The target is a DUF2293 domain-containing protein from Rhizobium, and the sequence used here may be just one of its domains.

Target sequence: MPKYTVDKVSDHIRKHHPRCPEFAVNFFAAEVAKKKWRGASIGKAVGITMQNYLRHNMTRYEGLLLAGVSREDARRLVKPKIDRMIRSWR

The site is mostly helical, with a short loop running through it, and it mixes polar, charged and hydrophobic side chains. The binder is a nanobody (VHH), whose three variable loops, CDR1, CDR2 and CDR3, sit on a conserved framework.

Starting nanobody: QVQLQESGGGLVQPGGSLRLSCAASGFTFSDYSMSWVRQAPGEGREWVSSINSDGSNKYYADSVKGRFTIARDNVKNTLYLLMDSLKSDDTAVYYCARFDWGTDDFSWGQGTQVTVSS

Co-folded model of the target and the binder:
Amino acid sequence: MPKYTVDKVSDHIRKHHPRCPEFAVNFFAAEVAKKKWRGASIGKAVGITMQNYLRHNMTRYEGLLLAGVSREDARRLVKPKIDRMIRSWR
Amino acid sequence: QVQLQESGGGLVQPGGSLRLSCAASGFTFSDYSMSWVRQAPGEGREWVSSINSDGSNKYYADSVKGRFTIARDNVKNTLYLLMDSLKSDDTAVYYCARFDWGTDDFSWGQGTQVTVSS
Repeated sequence: MPKYTVDKVSDHIRKHHPRCPEFAVNFFAAEVAKKKWRGASIGKAVGITMQNYLRHNMTRYEGLLLAGVSREDARRLVKPKIDRMIRSWR
Repeated sequence: QVQLQESGGGLVQPGGSLRLSCAASGFTFSDYSMSWVRQAPGEGREWVSSINSDGSNKYYADSVKGRFTIARDNVKNTLYLLMDSLKSDDTAVYYCARFDWGTDDFSWGQGTQVTVSS
């Protein structure tokens, strides 16, 4: 199973998300490098890591789940904010 | 294994204040968002508040906004809920909760009783 190095992930993020602040690049690179990725390219690993982090830390997602909103609906409700944040780093 | 222990509940008069604590162990506390929920007798669980892993984002249910403050201490691995201007409607068992995005499930504590009564 591939395990990506911090440097390789950082370079990927800087190339594909050039407006991502350097502290966030370093953070996401470290998070991706902690794991072994089964069947995921570096780009997919970065995308999953960014989306999971933003969903749980920069939206009301967990509060929606605890209020009884289904996972499908909660994900749909918060997706525009996640997409906007990631797009801002292009 | 994940362990969450709530404390600080009690009997308080309307308008009073309480501070709830949730001691966390068995995981890296600073990596996880945390939440408070409550359950009154005969009611379903009601989400109260959530805080992200570093404390930079805080969310509140409309019913507690302006009266409750969520906080965390990542050095002491403790989650807090400061409750001011308590009302009889705040009477409930209060639980802290952690979401594990790997299992897509919540872990809960045993709860602490808050009773607001004159």

Residues are numbered sequentially along each chain, not by an antibody scheme. All structures and effects on binding described here are computed predictions, not laboratory measurements. Each variant adds one mutation to the baseline, the best design so far, and is compared with it.

## Variant 1: F106→Y

Is predicted binding to the target preserved, improved, or reduced following F106→Y?

Result: Greatly reduced. F106 in CDR3 rests against target L65 and L66, whereas the tyrosine variant cannot be placed reliably on the target. The added hydroxyl probably suits this leucine patch poorly. F106 stays.

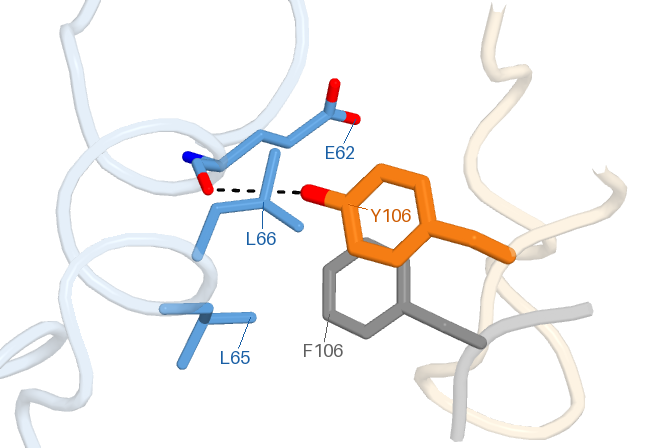
F106→Y beside target E62, L65 and L66, with the old side chain gray, the new one orange and target residues blue. Each close-up shows one of several predicted models, with close polar atoms joined by dashes; some don't hold up in repeat predictions, and the text doesn't count them.

## Variant 2: Y59→L

How is predicted binding affected by Y59→L?

Result: Negatively. Y59 in CDR2 hydrogen-bonds to the backbone of target T59 and lies against T59 and R60. With leucine, the binding arrangement is uncertain. Leucine has neither a ring nor a hydroxyl to offer this loop, which may explain the loss. Y59 is kept.

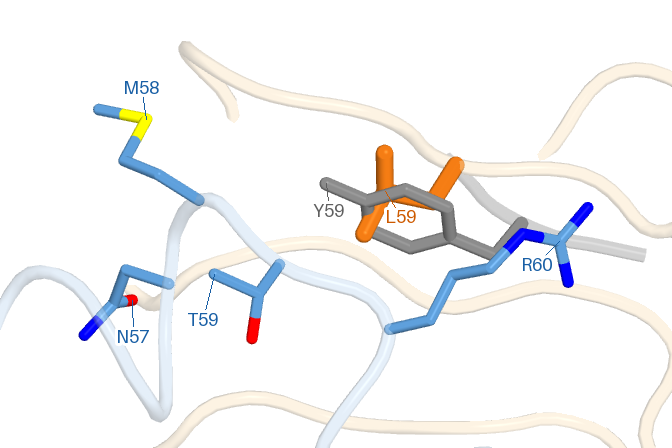
Y59→L with target N57, M58, T59 and R60.

## Variant 3: F106→W

Does predicted binding survive F106→W intact?

Result: No, it weakens sharply. Tryptophan is aromatic too, yet no dependable complex emerges. Its larger ring system may not fit where the binder's phenylalanine meets target L65 and L66. The baseline is unchanged.

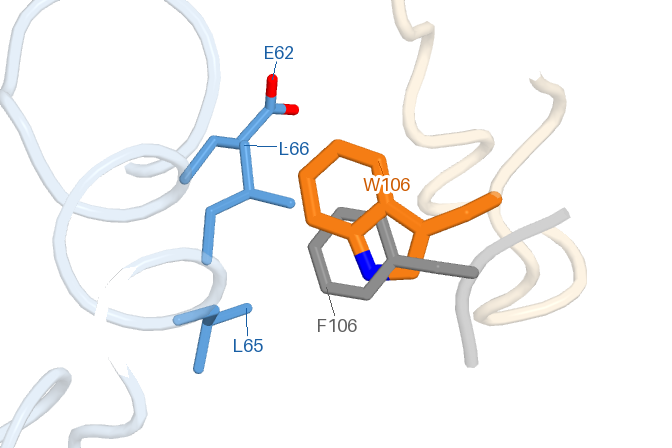
F106→W with target E62, L65 and L66.

## Variant 4: S35→R

Is modelled binding preserved, improved, or reduced following S35→R?

Result: Greatly reduced. S35 in CDR1 only grazes target E62 and L66. Arginine could in principle pair with the glutamate, but the variant finds no convincing position on the target, suggesting too little room for a long, charged side chain. S35 stays.

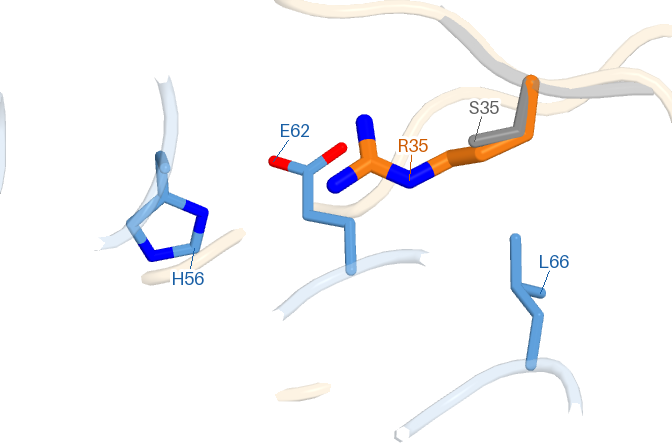
S35→R, overlaid on the baseline's pose, with target H56, E62 and L66.

## Variant 5: F99→H

How is modelled binding affected by F99→H?

Result: Very negatively. F99 in CDR3 sits against target H56, E62 and L65. The histidine complex is too uncertain for its contacts to be read, though a polar ring may be costly to bury here. The mutation is dropped.

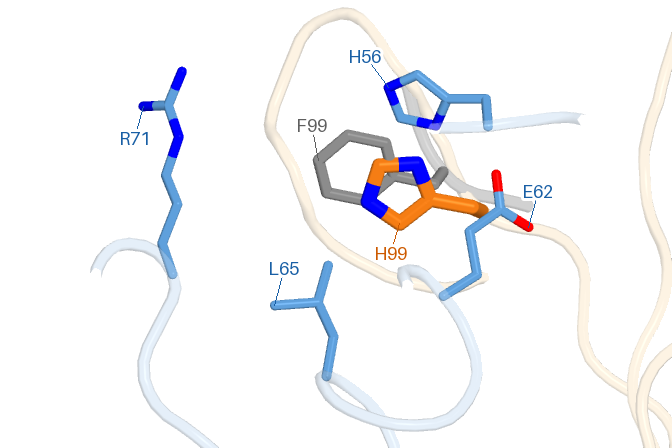
F99→H with target H56, E62, L65 and R71.

## Variant 6: S53→N

Does modelled binding survive S53→N intact?

Result: Yes, and it improves. S53 in CDR2 hydrogen-bonds to target N57 through both backbone and side chain. Asparagine keeps the backbone bond, lies against that same residue and makes its side-chain bond to target Y53 instead. The longer amide probably helps by reaching this additional partner. S53→N joins the baseline.

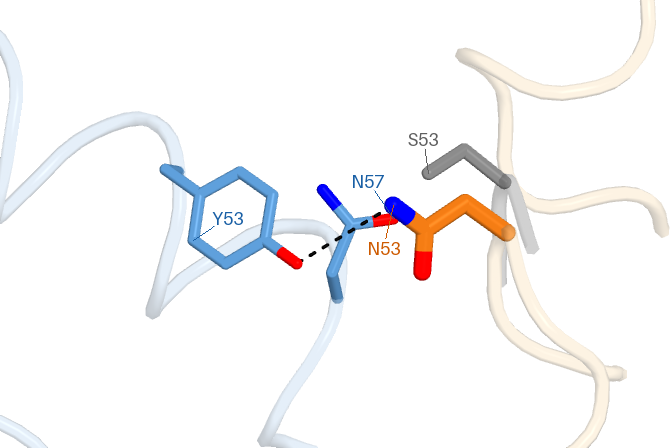
S53→N with target Y53 and N57.

## Variant 7: G102→D

Is predicted binding preserved, improved, or reduced following G102→D?

Result: Preserved. Neither glycine nor aspartate makes a consistent target contact from this CDR3 position, so the new charge probably remains in solvent. With no clear gain, the baseline keeps G102.

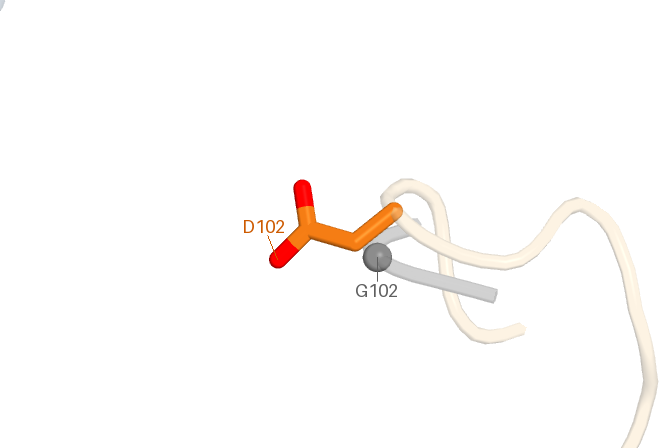
G102→D, with no target residue near enough to be drawn.

## Variant 8: D104→L

How is predicted binding affected by D104→L?

Result: Very negatively. In the baseline, D104 in CDR3 hydrogen-bonds through its backbone to target R71, and in the starting design the two also form a salt bridge. Leucine leaves the nanobody without a reliable placement. Because it has the same backbone groups, the missing carboxylate is the likelier cause. D104 stays.

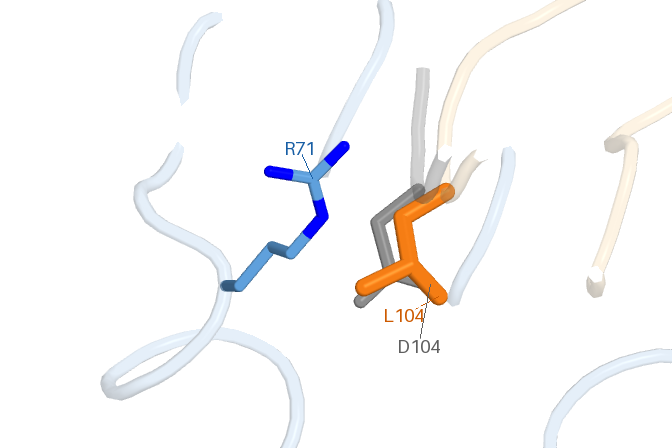
D104→L with target R71.

## Variant 9: N57→G

Does predicted binding survive the nanobody's N57→G intact?

Result: No, it weakens. Binder N57, in CDR2, hydrogen-bonds to the backbone of the target's own N57. Glycine makes no lasting contact. Binder N53 also loses its backbone bond to target N57, and binder F99 its contact with target L65. Removing the side chain may both cost a contact and loosen the loop. Glycine is not kept.

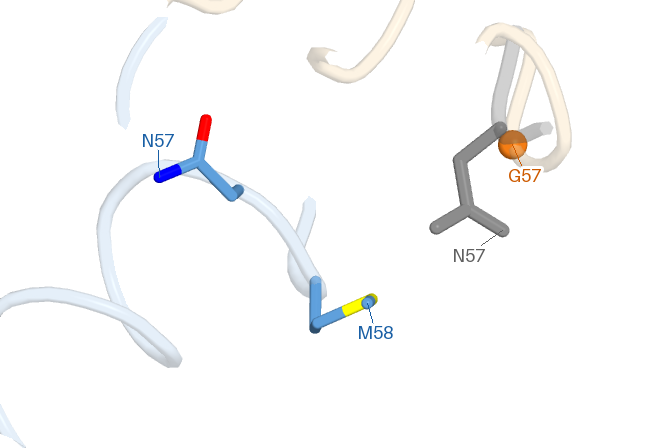
Binder N57→G with target N57 and M58.

## Variant 10: F106→N

Is computed binding preserved, improved, or reduced following F106→N?

Result: Greatly reduced. In this baseline, binder F106 touches target E62 as well as L65 and L66. Asparagine yields no trustworthy complex, probably because a small, polar amide cannot cover the leucines. Together with tyrosine and tryptophan, it suggests that both size and hydrophobicity matter here. F106 remains.

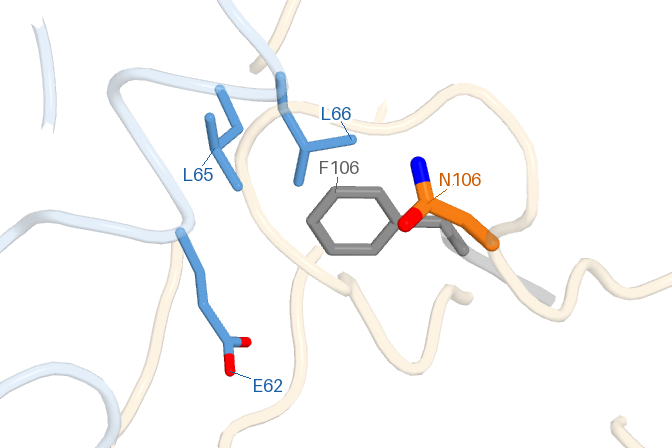
F106→N, overlaid on the baseline's pose, with target E62, L65 and L66.

## Variant 11: D31→S

How is computed binding affected by D31→S?

Result: It isn't, really. D31 in CDR1 merely brushes target N57, and serine has no consistent contact, so there seems little to gain or lose at this edge of the interface. The baseline keeps D31.

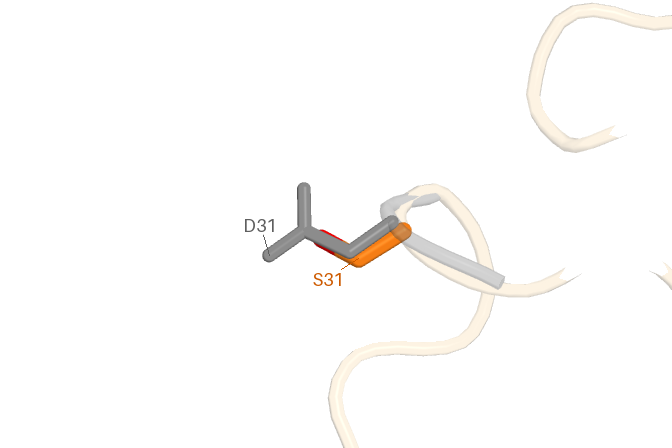
D31→S, with no target residue near enough to be drawn.

## Variant 12: S33→D

Does computed binding survive S33→D intact?

Result: No, it weakens severely. S33 in CDR1 hydrogen-bonds to target N57 and to the backbone of target H56. With aspartate, the complex is poorly defined. Serine's small hydroxyl can donate a hydrogen bond, whereas a carboxylate cannot and may also be repelled by nearby target E62. S33 stays.

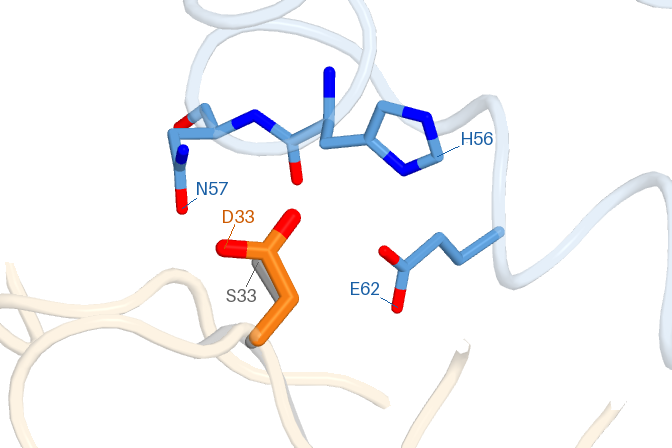
S33→D, overlaid on the baseline's pose, with target H56, N57 and E62.

## Variant 13: F99→L

Is predicted binding preserved, improved, or reduced following F99→L?

Result: Greatly reduced. Leucine keeps phenylalanine's contacts with target E62 and L65 but loses target H56. Elsewhere in CDR3, D104 trades its backbone bond to target R71 for a hydrogen bond to target Y61, and F106 loses touch with target E62. The branched side chain may unsettle the loop, although these shifts do not fully explain so large a drop. Leucine is set aside.

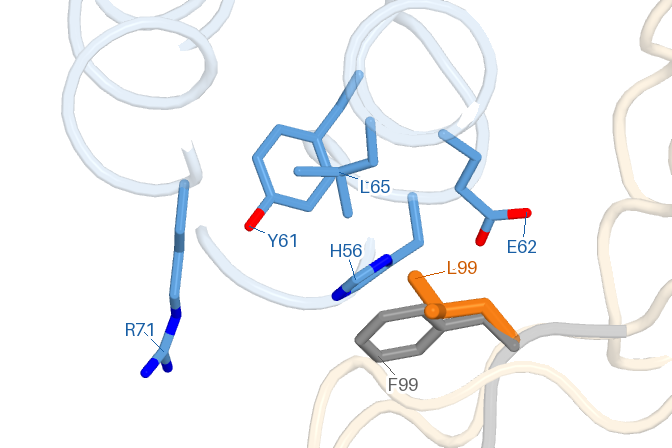
F99→L with target H56, Y61, E62, L65 and R71.

## Variant 14: N57→L

How is predicted binding affected by the nanobody's N57→L?

Result: Positively. This CDR2 position gives up its hydrogen bond to the backbone of target N57 and settles against target M58. Binder N53 loses its backbone bond to target N57, as it does in the glycine variant. Unlike glycine, however, leucine offers hydrophobic contact with a methionine, which probably more than repays the lost bonds. N57→L joins S53→N in the baseline.

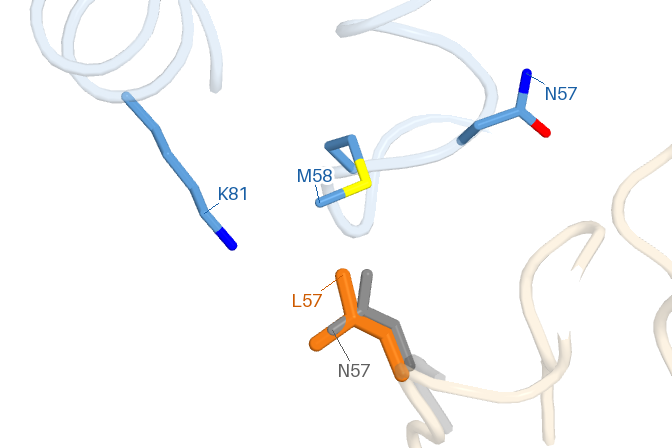
Binder N57→L with target N57, M58 and K81.

## Variant 15: F99→A

Does predicted binding survive F99→A intact?

Result: Yes, and it improves. Alanine touches only target E62, giving up H56 and L65. Meanwhile, binder W101 gains contact with target Y53, and binder D31 forms a backbone hydrogen bond to target N57, despite approaching the like charge of target E31.

Removing bulk may let the surrounding loops settle more favorably, which the larger histidine and leucine might not allow. The contacts at binder position 99 alone do not explain the gain. F99→A is carried forward.

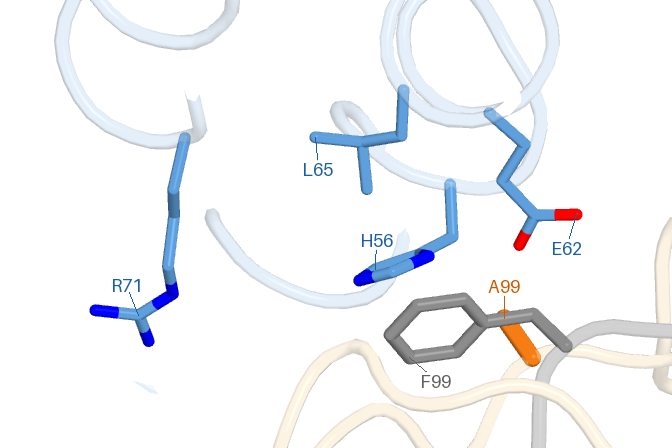
F99→A with target H56, E62, L65 and R71.

## Variant 16: N52→T

Is modelled binding preserved, improved, or reduced following the nanobody's N52→T?

Result: Reduced. Binder N52 in CDR2 lies against target N57 and hydrogen-bonds to its backbone. Threonine keeps the contact but loses the bond, perhaps because its hydroxyl cannot reach as far as the amide. Binder W101 also parts from target N52. The baseline keeps asparagine.

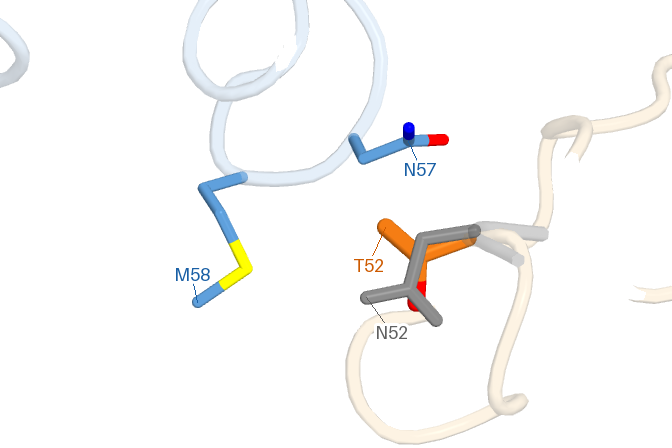
Binder N52→T with target N57 and M58.

## Variant 17: W101→L

How is modelled binding affected by W101→L?

Result: It isn't, really. W101 in CDR3 spans target N52, Y53 and H56, while leucine meets only H56. Binder D31 and S33 lose their backbone bonds to target N57, but D31 is also no longer close to target E31. Relief of that repulsion may offset the lost contacts. W101 stays in the baseline.

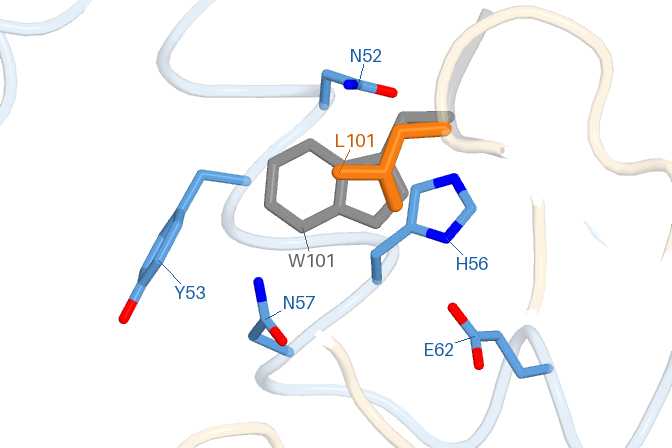
W101→L with target N52, Y53, H56, N57 and E62.

## Variant 18: S35→W

Does modelled binding survive S35→W intact?

Result: No, it weakens sharply. Binder S35 makes only glancing contact with target L66, and the tryptophan variant has no well-defined place on the target. Arginine and tryptophan differ in chemistry but are both large, so crowding is the likeliest shared cause. S35 is kept.

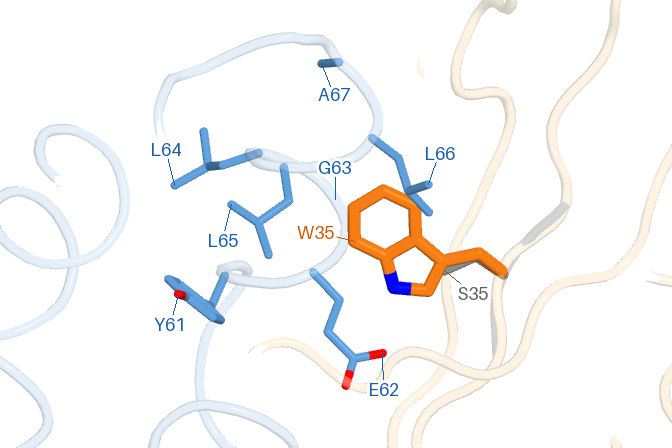
S35→W, overlaid on the baseline's pose, with target residues Y61 through A67.

## Variant 19: W101→V

Is predicted binding preserved, improved, or reduced following W101→V?

Result: Preserved. Valine retains contact with target N52 and H56 but not Y53. As with leucine, binder D31 and S33 lose their backbone bonds to target N57, and D31 moves clear of target E31. A smaller hydrophobic side chain that reaches target H56 appears sufficient, but brings no clear advantage, so W101 remains.

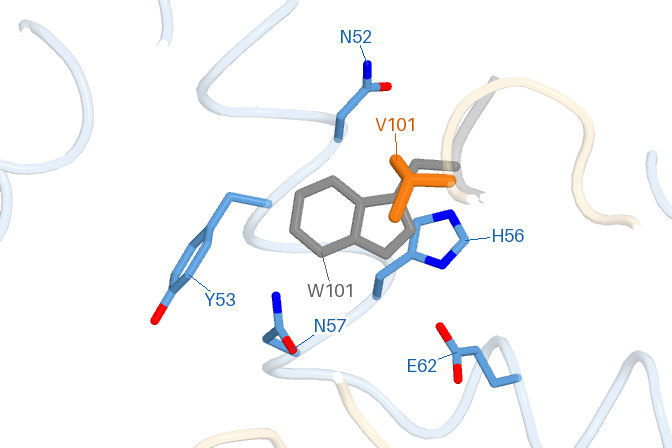
W101→V with target N52, Y53, H56, N57 and E62.

## The best design and what the target favors

The best design of the series carries S53→N/N57→L/F99→A. It is predicted to bind far better than the starting nanobody, and its interface is modelled with confidence.

Final nanobody: QVQLQESGGGLVQPGGSLRLSCAASGFTFSDYSMSWVRQAPGEGREWVSSINNDGSLKYYADSVKGRFTIARDNVKNTLYLLMDSLKSDDTAVYYCARADWGTDDFSWGQGTQVTVSS

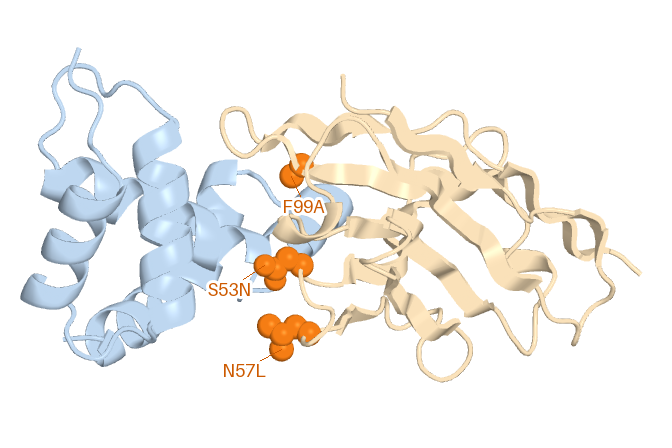
The whole final complex, with the target pale blue, the binder pale orange and the side chains of S53→N/N57→L/F99→A as orange spheres.

The predictions favor a closely fitting hydrophobic cover for target L65 and L66. Binder F106 meets both, and framework residues V37, W47 and W108, which are not varied here, also contact L66. Beside this patch, an acidic residue is favored at binder position 104: in the final design, aspartate forms salt bridges with target R71 and R75 and hydrogen bonds with target H56 and Y61.

Around target Y53, H56 and N57, the predictions favor neutral hydrogen-bonding side chains, namely binder S33, N52 and N53. The adjoining target loop suits binder L57 against its M58, and binder Y59 against its T59 and R60. Binder positions 35 and 99 do best with small residues, serine and alanine respectively. There is more freedom at binder position 101, where tryptophan, leucine and valine fare alike, and at 31 and 102, which tolerate the mutations tried.

On the binder, the predictions argue against bulk at 35, a negative charge at 33, histidine or leucine at 99, leucine at 59 or 104, threonine at 52, glycine at 57, and a larger or more polar replacement for F106.